Nanobody replacements against a Bacteroidota cytochrome c domain-containing protein

The target was a cytochrome c domain-containing protein from Bacteroidota, possibly just one domain of it. The site was a mostly helical surface with adjoining loops, where charged side chains lay beside nonpolar and aromatic ones. All structures and effects described here came from a structure prediction model rather than from measurement, and real binding may differ.

Target sequence: MFFGFNSAPPKVPDARQVKKSADAVRAGTKIYLDKCQICHDAQDIDMRKKSYTQMMPMLASMVDMEKLSKKEIDQVAAYVYSVSKK

Starting nanobody (VHH) sequence: QVQLQESGGGLVQAGGSLRLSCVASGRIFDDNAMVWFRQAPGKERKFVAAIIDEETIYAESVKGRFTISRDNAKNTVHLQMNSLKPEDTAVYYCHSLDLETEAQYWGKGTQVTVSS

Predicted structure:
Amino acid sequence: MFFGFNSAPPKVPDARQVKKSADAVRAGTKIYLDKCQICHDAQDIDMRKKSYTQMMPMLASMVDMEKLSKKEIDQVAAYVYSVSKK
Amino acid sequence: QVQLQESGGGLVQAGGSLRLSCVASGRIFDDNAMVWFRQAPGKERKFVAAIIDEETIYAESVKGRFTISRDNAKNTVHLQMNSLKPEDTAVYYCHSLDLETEAQYWGKGTQVTVSS
Repeated sequence: MFFGFNSAPPKVPDARQVKKSADAVRAGTKIYLDKCQICHDAQDIDMRKKSYTQMMPMLASMVDMEKLSKKEIDQVAAYVYSVSKK
Repeated sequence: QVQLQESGGGLVQAGGSLRLSCVASGRIFDDNAMVWFRQAPGKERKFVAAIIDEETIYAESVKGRFTISRDNAKNTVHLQMNSLKPEDTAVYYCHSLDLETEAQYWGKGTQVTVSS
């Protein structure tokens, strides 16, 4: 019998889990624009046309490549949520 | 309801300078992030520069040549563009993100053309 483990939390929050505060969006905006420029410049996605859920795979890849902390991931997710299509 | 209007674009020779302005009408809160984007013909819109809480952030391709600044009393953001190159040719858009309401605003753009 195997010992059961809790599922690890998702690397990026789903839409329900996103922190929806001005402070998180502010910090996430700075992180996204500062650390993610190469992805942004090379594969600039019109986030006005995609929902947060549609953006989640790209966000997951980016946070992994940039080695963001859990706090930074939550903050960048808040930014992406704020600018994505609702 | 906020409206953004860019101005200051034009035709300039390589090595020259231009200063763009983005004037906001309506209510702008101190919490807005103000961002410049540009879009070259046939390409996606790309980040240029941002100002958030007096902190400035630049795309690597413009660092040292472009300076963003903000005059909150006049609801205006400026982009000083020096040492212009033909690859800076694009329509430049002003973007505002209200950090409390998540409302987004875009200007209609101003053309910058840099000839060699």

Residues were numbered sequentially along each chain, without an antibody numbering scheme. In the starting model, the nanobody's CDR2 lay against the target stretch from R26 to Q37, and its CDR3 reached target V25, R26, Y79, S82 and V83. The framework also took part, with F47 against target L33 and Q37 and W106 against target R48. Each mutant was made from and compared with the template, meaning the best design up to that point. All replacements were in the nanobody.

1. A50G+D53E was predicted to diminish binding greatly. In the template's CDR2, A50 had only grazed target L33, while D53 formed salt bridges with target R26 and K30. The mutant could not be placed reliably on the target. Glutamate kept the charge but carried it farther out, and glycine may have loosened the backbone, so either replacement could have been responsible.

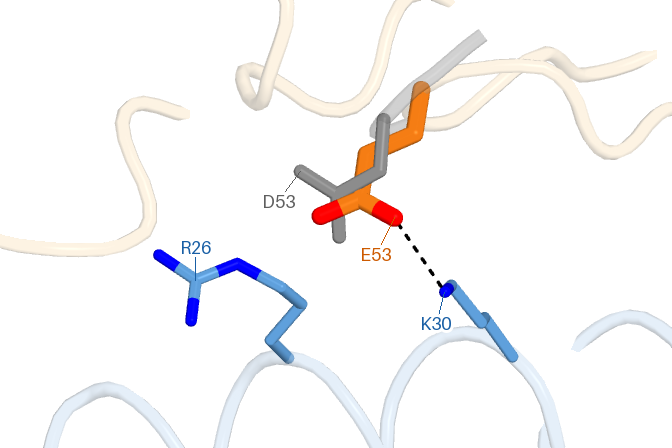
D53E beside target R26 and K30, with the old side chain in gray, the new one in orange and target residues in blue. These views use one predicted model apiece and draw its polar contacts as dashes; a bond that most other predictions lack is treated as absent in the text.

2. With D30S, predicted binding was essentially unchanged. This CDR1 position made no consistent contact with the target as either aspartate or serine, which probably explained why losing its charge mattered so little. The replacement was not adopted here.

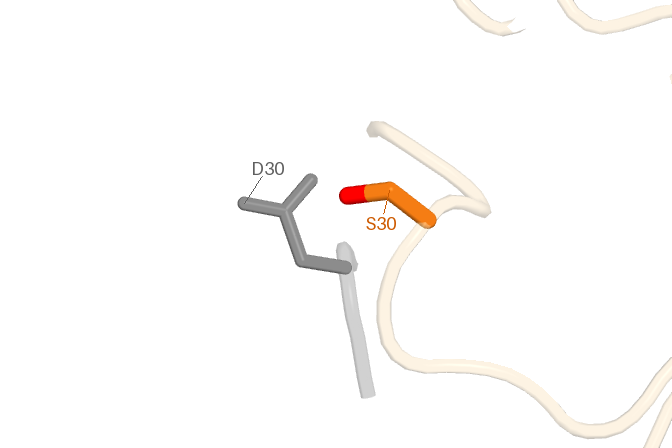
D30S, with no target residue near enough to be drawn.

3. Predicted binding was much weaker for E55T+I57F. Both CDR2 residues had rested against target K30, with E55 forming a salt bridge to it and I57 also covering target L33 and D34. No dependable binding pose was found. Threonine removed the complementary charge and phenylalanine may have crowded the helix, but their effects could not be separated.

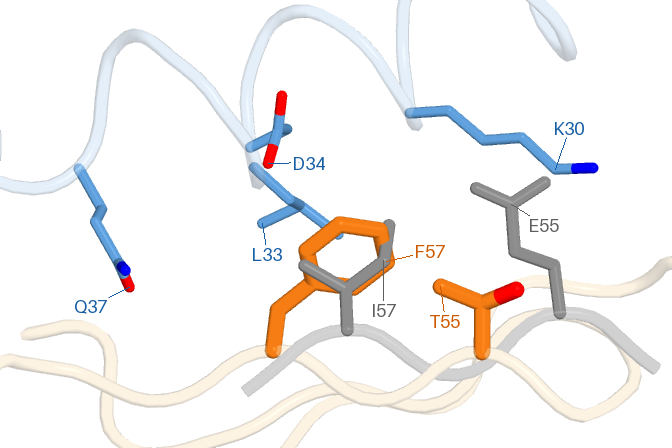
I57F and E55T near target K30, L33, D34 and Q37.

4. L97T on its own was predicted to diminish binding sharply. L97, in CDR3, had been tucked against target Y79 and V83, and without it the model did not settle on a complex. Threonine, being shorter and partly polar, was probably a poor filler for this hydrophobic patch.

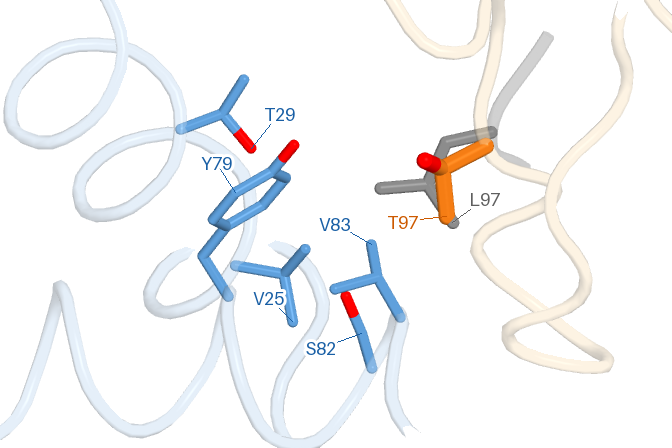
L97T among target V25, T29, Y79, S82 and V83.

5. The mutant E55Q+Q104I had far weaker predicted binding. E55 had paired with target K30, and Q104 in CDR3 had lain against target V83 and hydrogen-bonded to its backbone. The mutant's position on the target was uncertain. Glutamine at 55 kept the shape without the charge, and isoleucine at 104 offered no side-chain hydrogen bond. Either loss might have mattered.

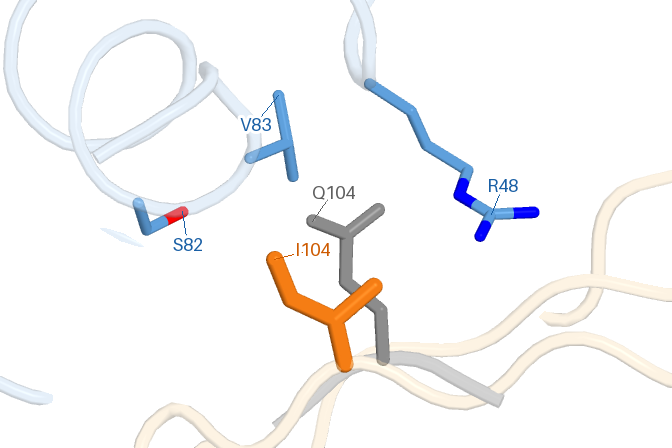
Q104I near target R48, S82 and V83.

6. For E102S+Q104M, predicted binding was much weaker. In CDR3, E102 had touched target S82 and Q104 had bonded to the backbone of target V83. No trustworthy pose emerged. Serine shortened the reach at 102, and methionine, although similar to glutamine in length, lacked its amide. The result was consistent with a role for the Q104 hydrogen bond but did not isolate it.

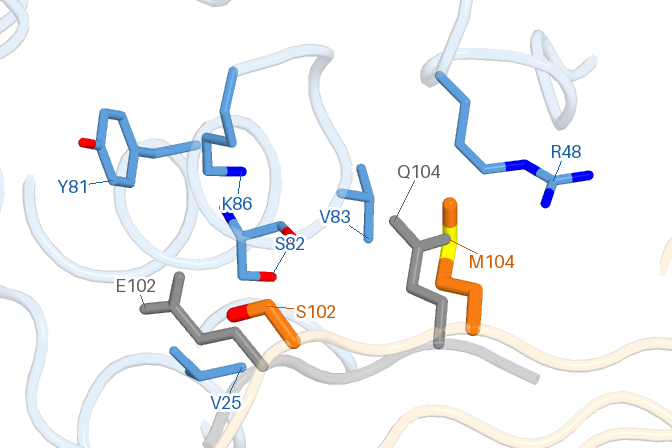
Q104M and E102S with target V25, R48, Y81, S82, V83 and K86.

7. Y58F left predicted binding about the same. This CDR2 residue hydrogen-bonded to target Q37 through its own backbone, so the bond survived removal of the tyrosine hydroxyl. Framework K46 gained a contact with target D41, to no evident benefit, and the template kept Y58.

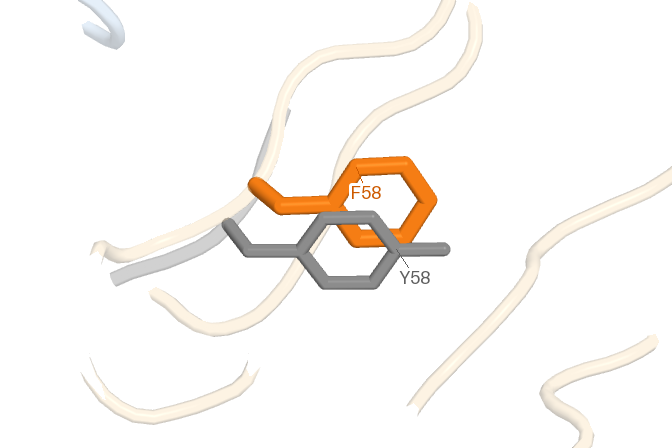
Y58F, with no target residue within drawing range.

8. D53H was predicted to diminish binding severely. The template's aspartate in CDR2 had paired with the positive charges of target R26 and K30, whereas the histidine mutant yielded no reliable complex. A bulkier ring with no negative charge was presumably ill suited to this basic spot.

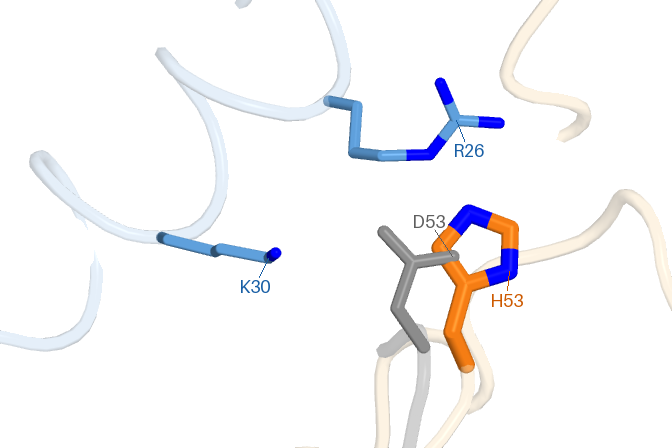
D53H overlaid on the earlier design's pose, with target R26 and K30.

9. Predicted binding was far weaker with I57L+L99K. I57 in CDR2 had fitted against target K30, L33 and D34, and L99 in CDR3 against target V25 and R26. The mutant's placement was unresolved. Lysine would have brought a positive charge close to target R26, a plausible cause, although the different branching of leucine at 57 could also have spoiled the fit.

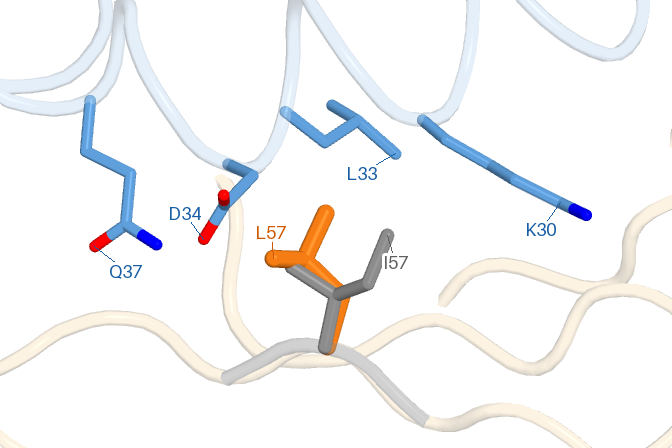
I57L superposed on the earlier design's pose, with target K30, L33, D34 and Q37.

10. D53P gave much weaker predicted binding. Proline could not form the salt bridges that D53 had made with target R26 and K30, and it would also have constrained the CDR2 backbone. The model found no convincing pose. As with histidine, the missing carboxylate was the simplest explanation.

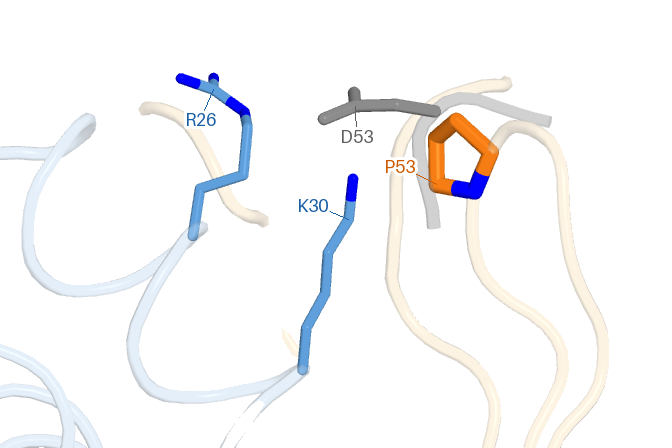
D53P next to target R26 and K30.

11. D30S+L99F was predicted to boost binding greatly. S30 still had no regular contact with the target. At 99 in CDR3, phenylalanine kept leucine's contacts with target V25 and R26 and extended them to A22 and T29, so the broad ring apparently covered more of the helix face. Since D30S alone had been neutral, L99F was the likely source of the gain. This mutant became the template, and both replacements were carried forward.

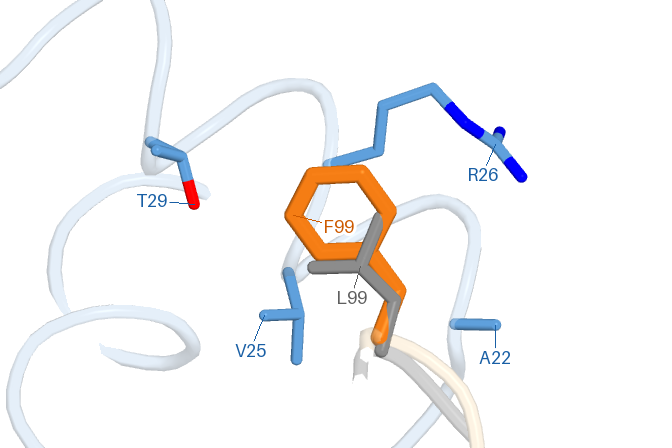
L99F against target A22, V25, R26 and T29.

12. With Y58F+F99L, predicted binding was much weaker. F58 retained the backbone hydrogen bond to target Q37, but leucine at 99 reached only target V25 and R26, giving up A22 and T29. Y58F had made little difference in the earlier template, which pointed to the lost ring at 99 as the main cause.

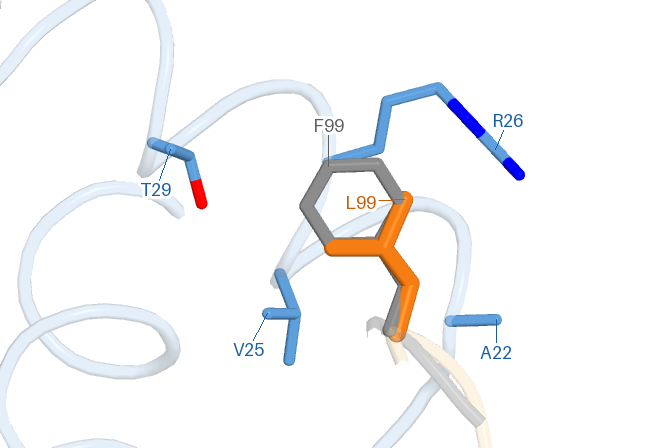
F99L with target A22, V25, R26 and T29.

13. I52V+F99L was predicted to diminish binding substantially. Valine at 52 in CDR2 stayed against target R26 and K30 but no longer reached T29, and leucine at 99 lost target A22 and T29. Both smaller side chains thus withdrew from the same threonine, probably leaving the helix less well covered. The share due to I52V was unknown.

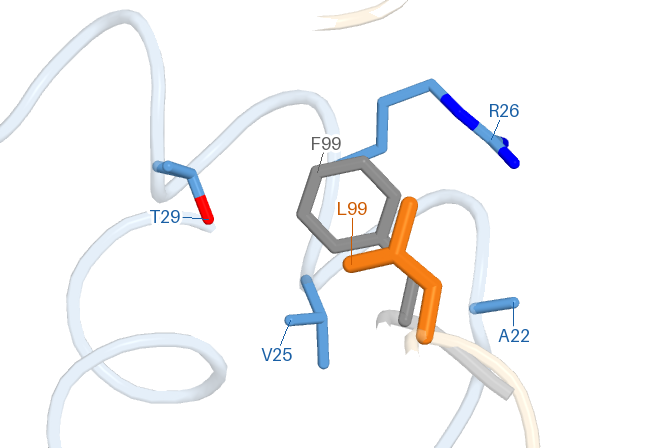
F99L beside target A22, V25, R26 and T29.

14. Predicted binding was stronger with E102H. Glutamate at this CDR3 position had touched only target S82. Histidine lay against target K20, V25, Y81 and S82 and hydrogen-bonded to the backbone of K20, so a flat ring with polar nitrogens seemed to suit this partly polar niche. The gain came even though framework E44 now sat near the like-charged target D44. The mutant became the new template.

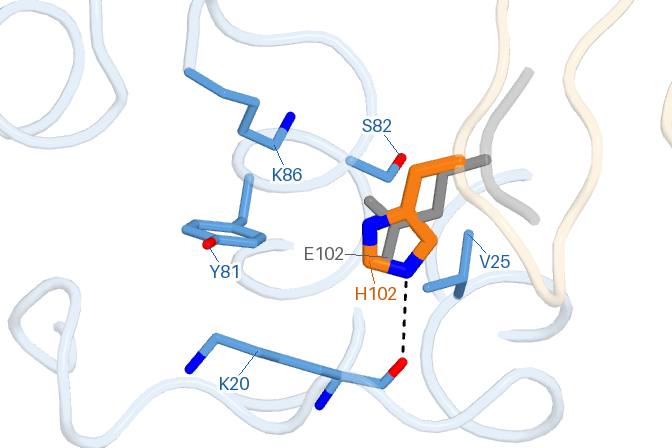
E102H among target K20, V25, Y81, S82 and K86.

15. Y58D+L97A had far weaker predicted binding. D58 preserved the backbone bond to target Q37, but alanine at 97 lost hold of target Y79 and V83. Elsewhere in CDR3, H102 left target V25 and Q104 lost its hydrogen bond to target V83. New contacts of nanobody E44 with target D44 and nanobody E100 with target A22 did not compensate. Taken with L97T, this suggested that L97 helped seat the loop, though Y58D may have contributed to the decline.

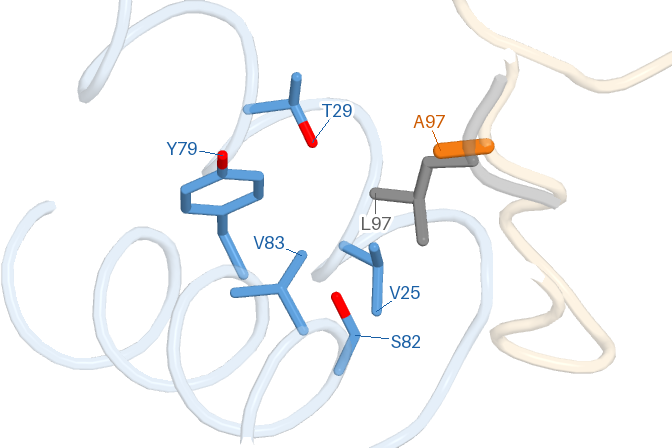
L97A near target V25, T29, Y79, S82 and V83.

16. N32P+H102G was predicted to diminish binding greatly. Glycine at 102 merely brushed target S82, forfeiting histidine's wider contacts and its bond to target K20. Position 32 in CDR1 had no lasting target contact before or after, but its neighbor D31 lost a salt bridge to target R26, perhaps because proline reshaped the loop. Nanobody E44 was no longer close to target D44, yet any relief was outweighed. Both replacements may have been costly.

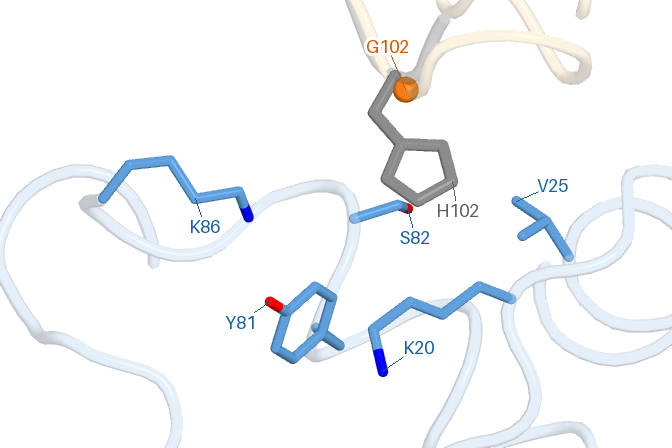
H102G with target K20, V25, Y81, S82 and K86.

17. For H102F, predicted binding was weaker. Phenylalanine rested on target S21 and V25, losing histidine's contacts with target K20, Y81 and S82 along with the hydrogen bond to K20. A new bond from nanobody Q104 to the backbone of target S82 did not make up the difference. A ring alone was apparently insufficient, and histidine's polar nitrogens probably helped position it.

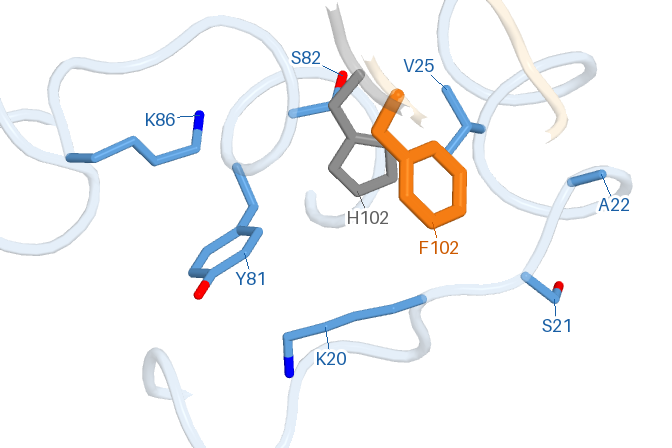
H102F among target K20, S21, A22, V25, Y81, S82 and K86.

18. F99L alone was predicted to diminish binding. Leucine touched target A22, V25 and R26 in this template but fell short of T29. With no accompanying replacement, the mutant isolated the advantage of phenylalanine, most likely its fuller coverage of the helix.

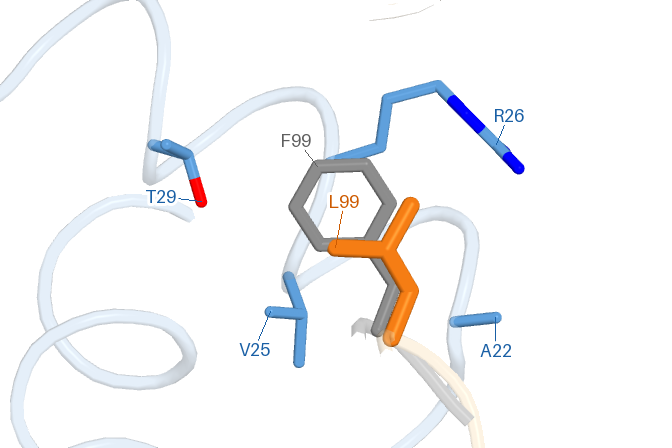
F99L facing target A22, V25, R26 and T29.

The best design overall was mutant 14, which carried D30S+L99F+E102H relative to the start. Its predicted binding was much stronger than that of the starting nanobody, and its interface was modelled with confidence.

Final nanobody sequence: QVQLQESGGGLVQAGGSLRLSCVASGRIFSDNAMVWFRQAPGKERKFVAAIIDEETIYAESVKGRFTISRDNAKNTVHLQMNSLKPEDTAVYYCHSLDFETHAQYWGKGTQVTVSS

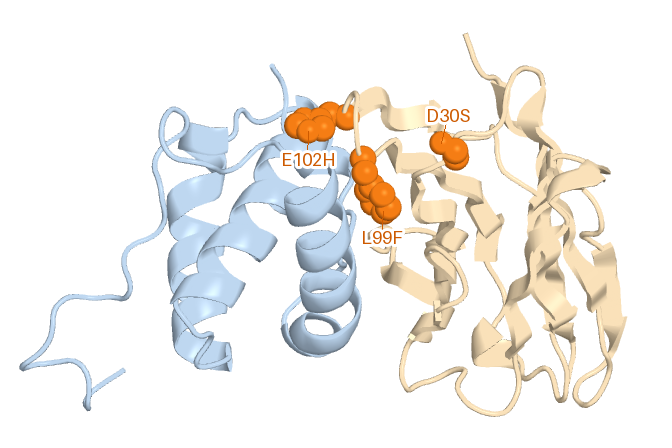
The whole final complex, with the target in pale blue, the nanobody in pale orange and side chains that differ from the start as orange spheres.

For this target, the predictions favored a CDR3 that filled the surface between two helical stretches. That meant a large aromatic side chain at nanobody position 99 over target A22, V25, R26 and T29, leucine at 97 against target Y79 and V83, and histidine at 102, where it could both pack and bond to the backbone of target K20. They also favored a negative charge facing the basic part of the helix, most clearly nanobody D53, which paired with target R26 in the final model alongside nanobody D31.

Nanobody I52 and I57 lay along that helix, E55 paired with target K30, and Q104 bonded to target V83. These were best left in place, although they were only ever replaced in double mutants. Serine at 30 and phenylalanine at 58 were tolerated. The predictions argued against removing the carboxylate at 53, shrinking 97 or 99, or exchanging the polar ring at 102 for a purely hydrophobic one, and less certainly against placing a positive charge at 99 next to target R26.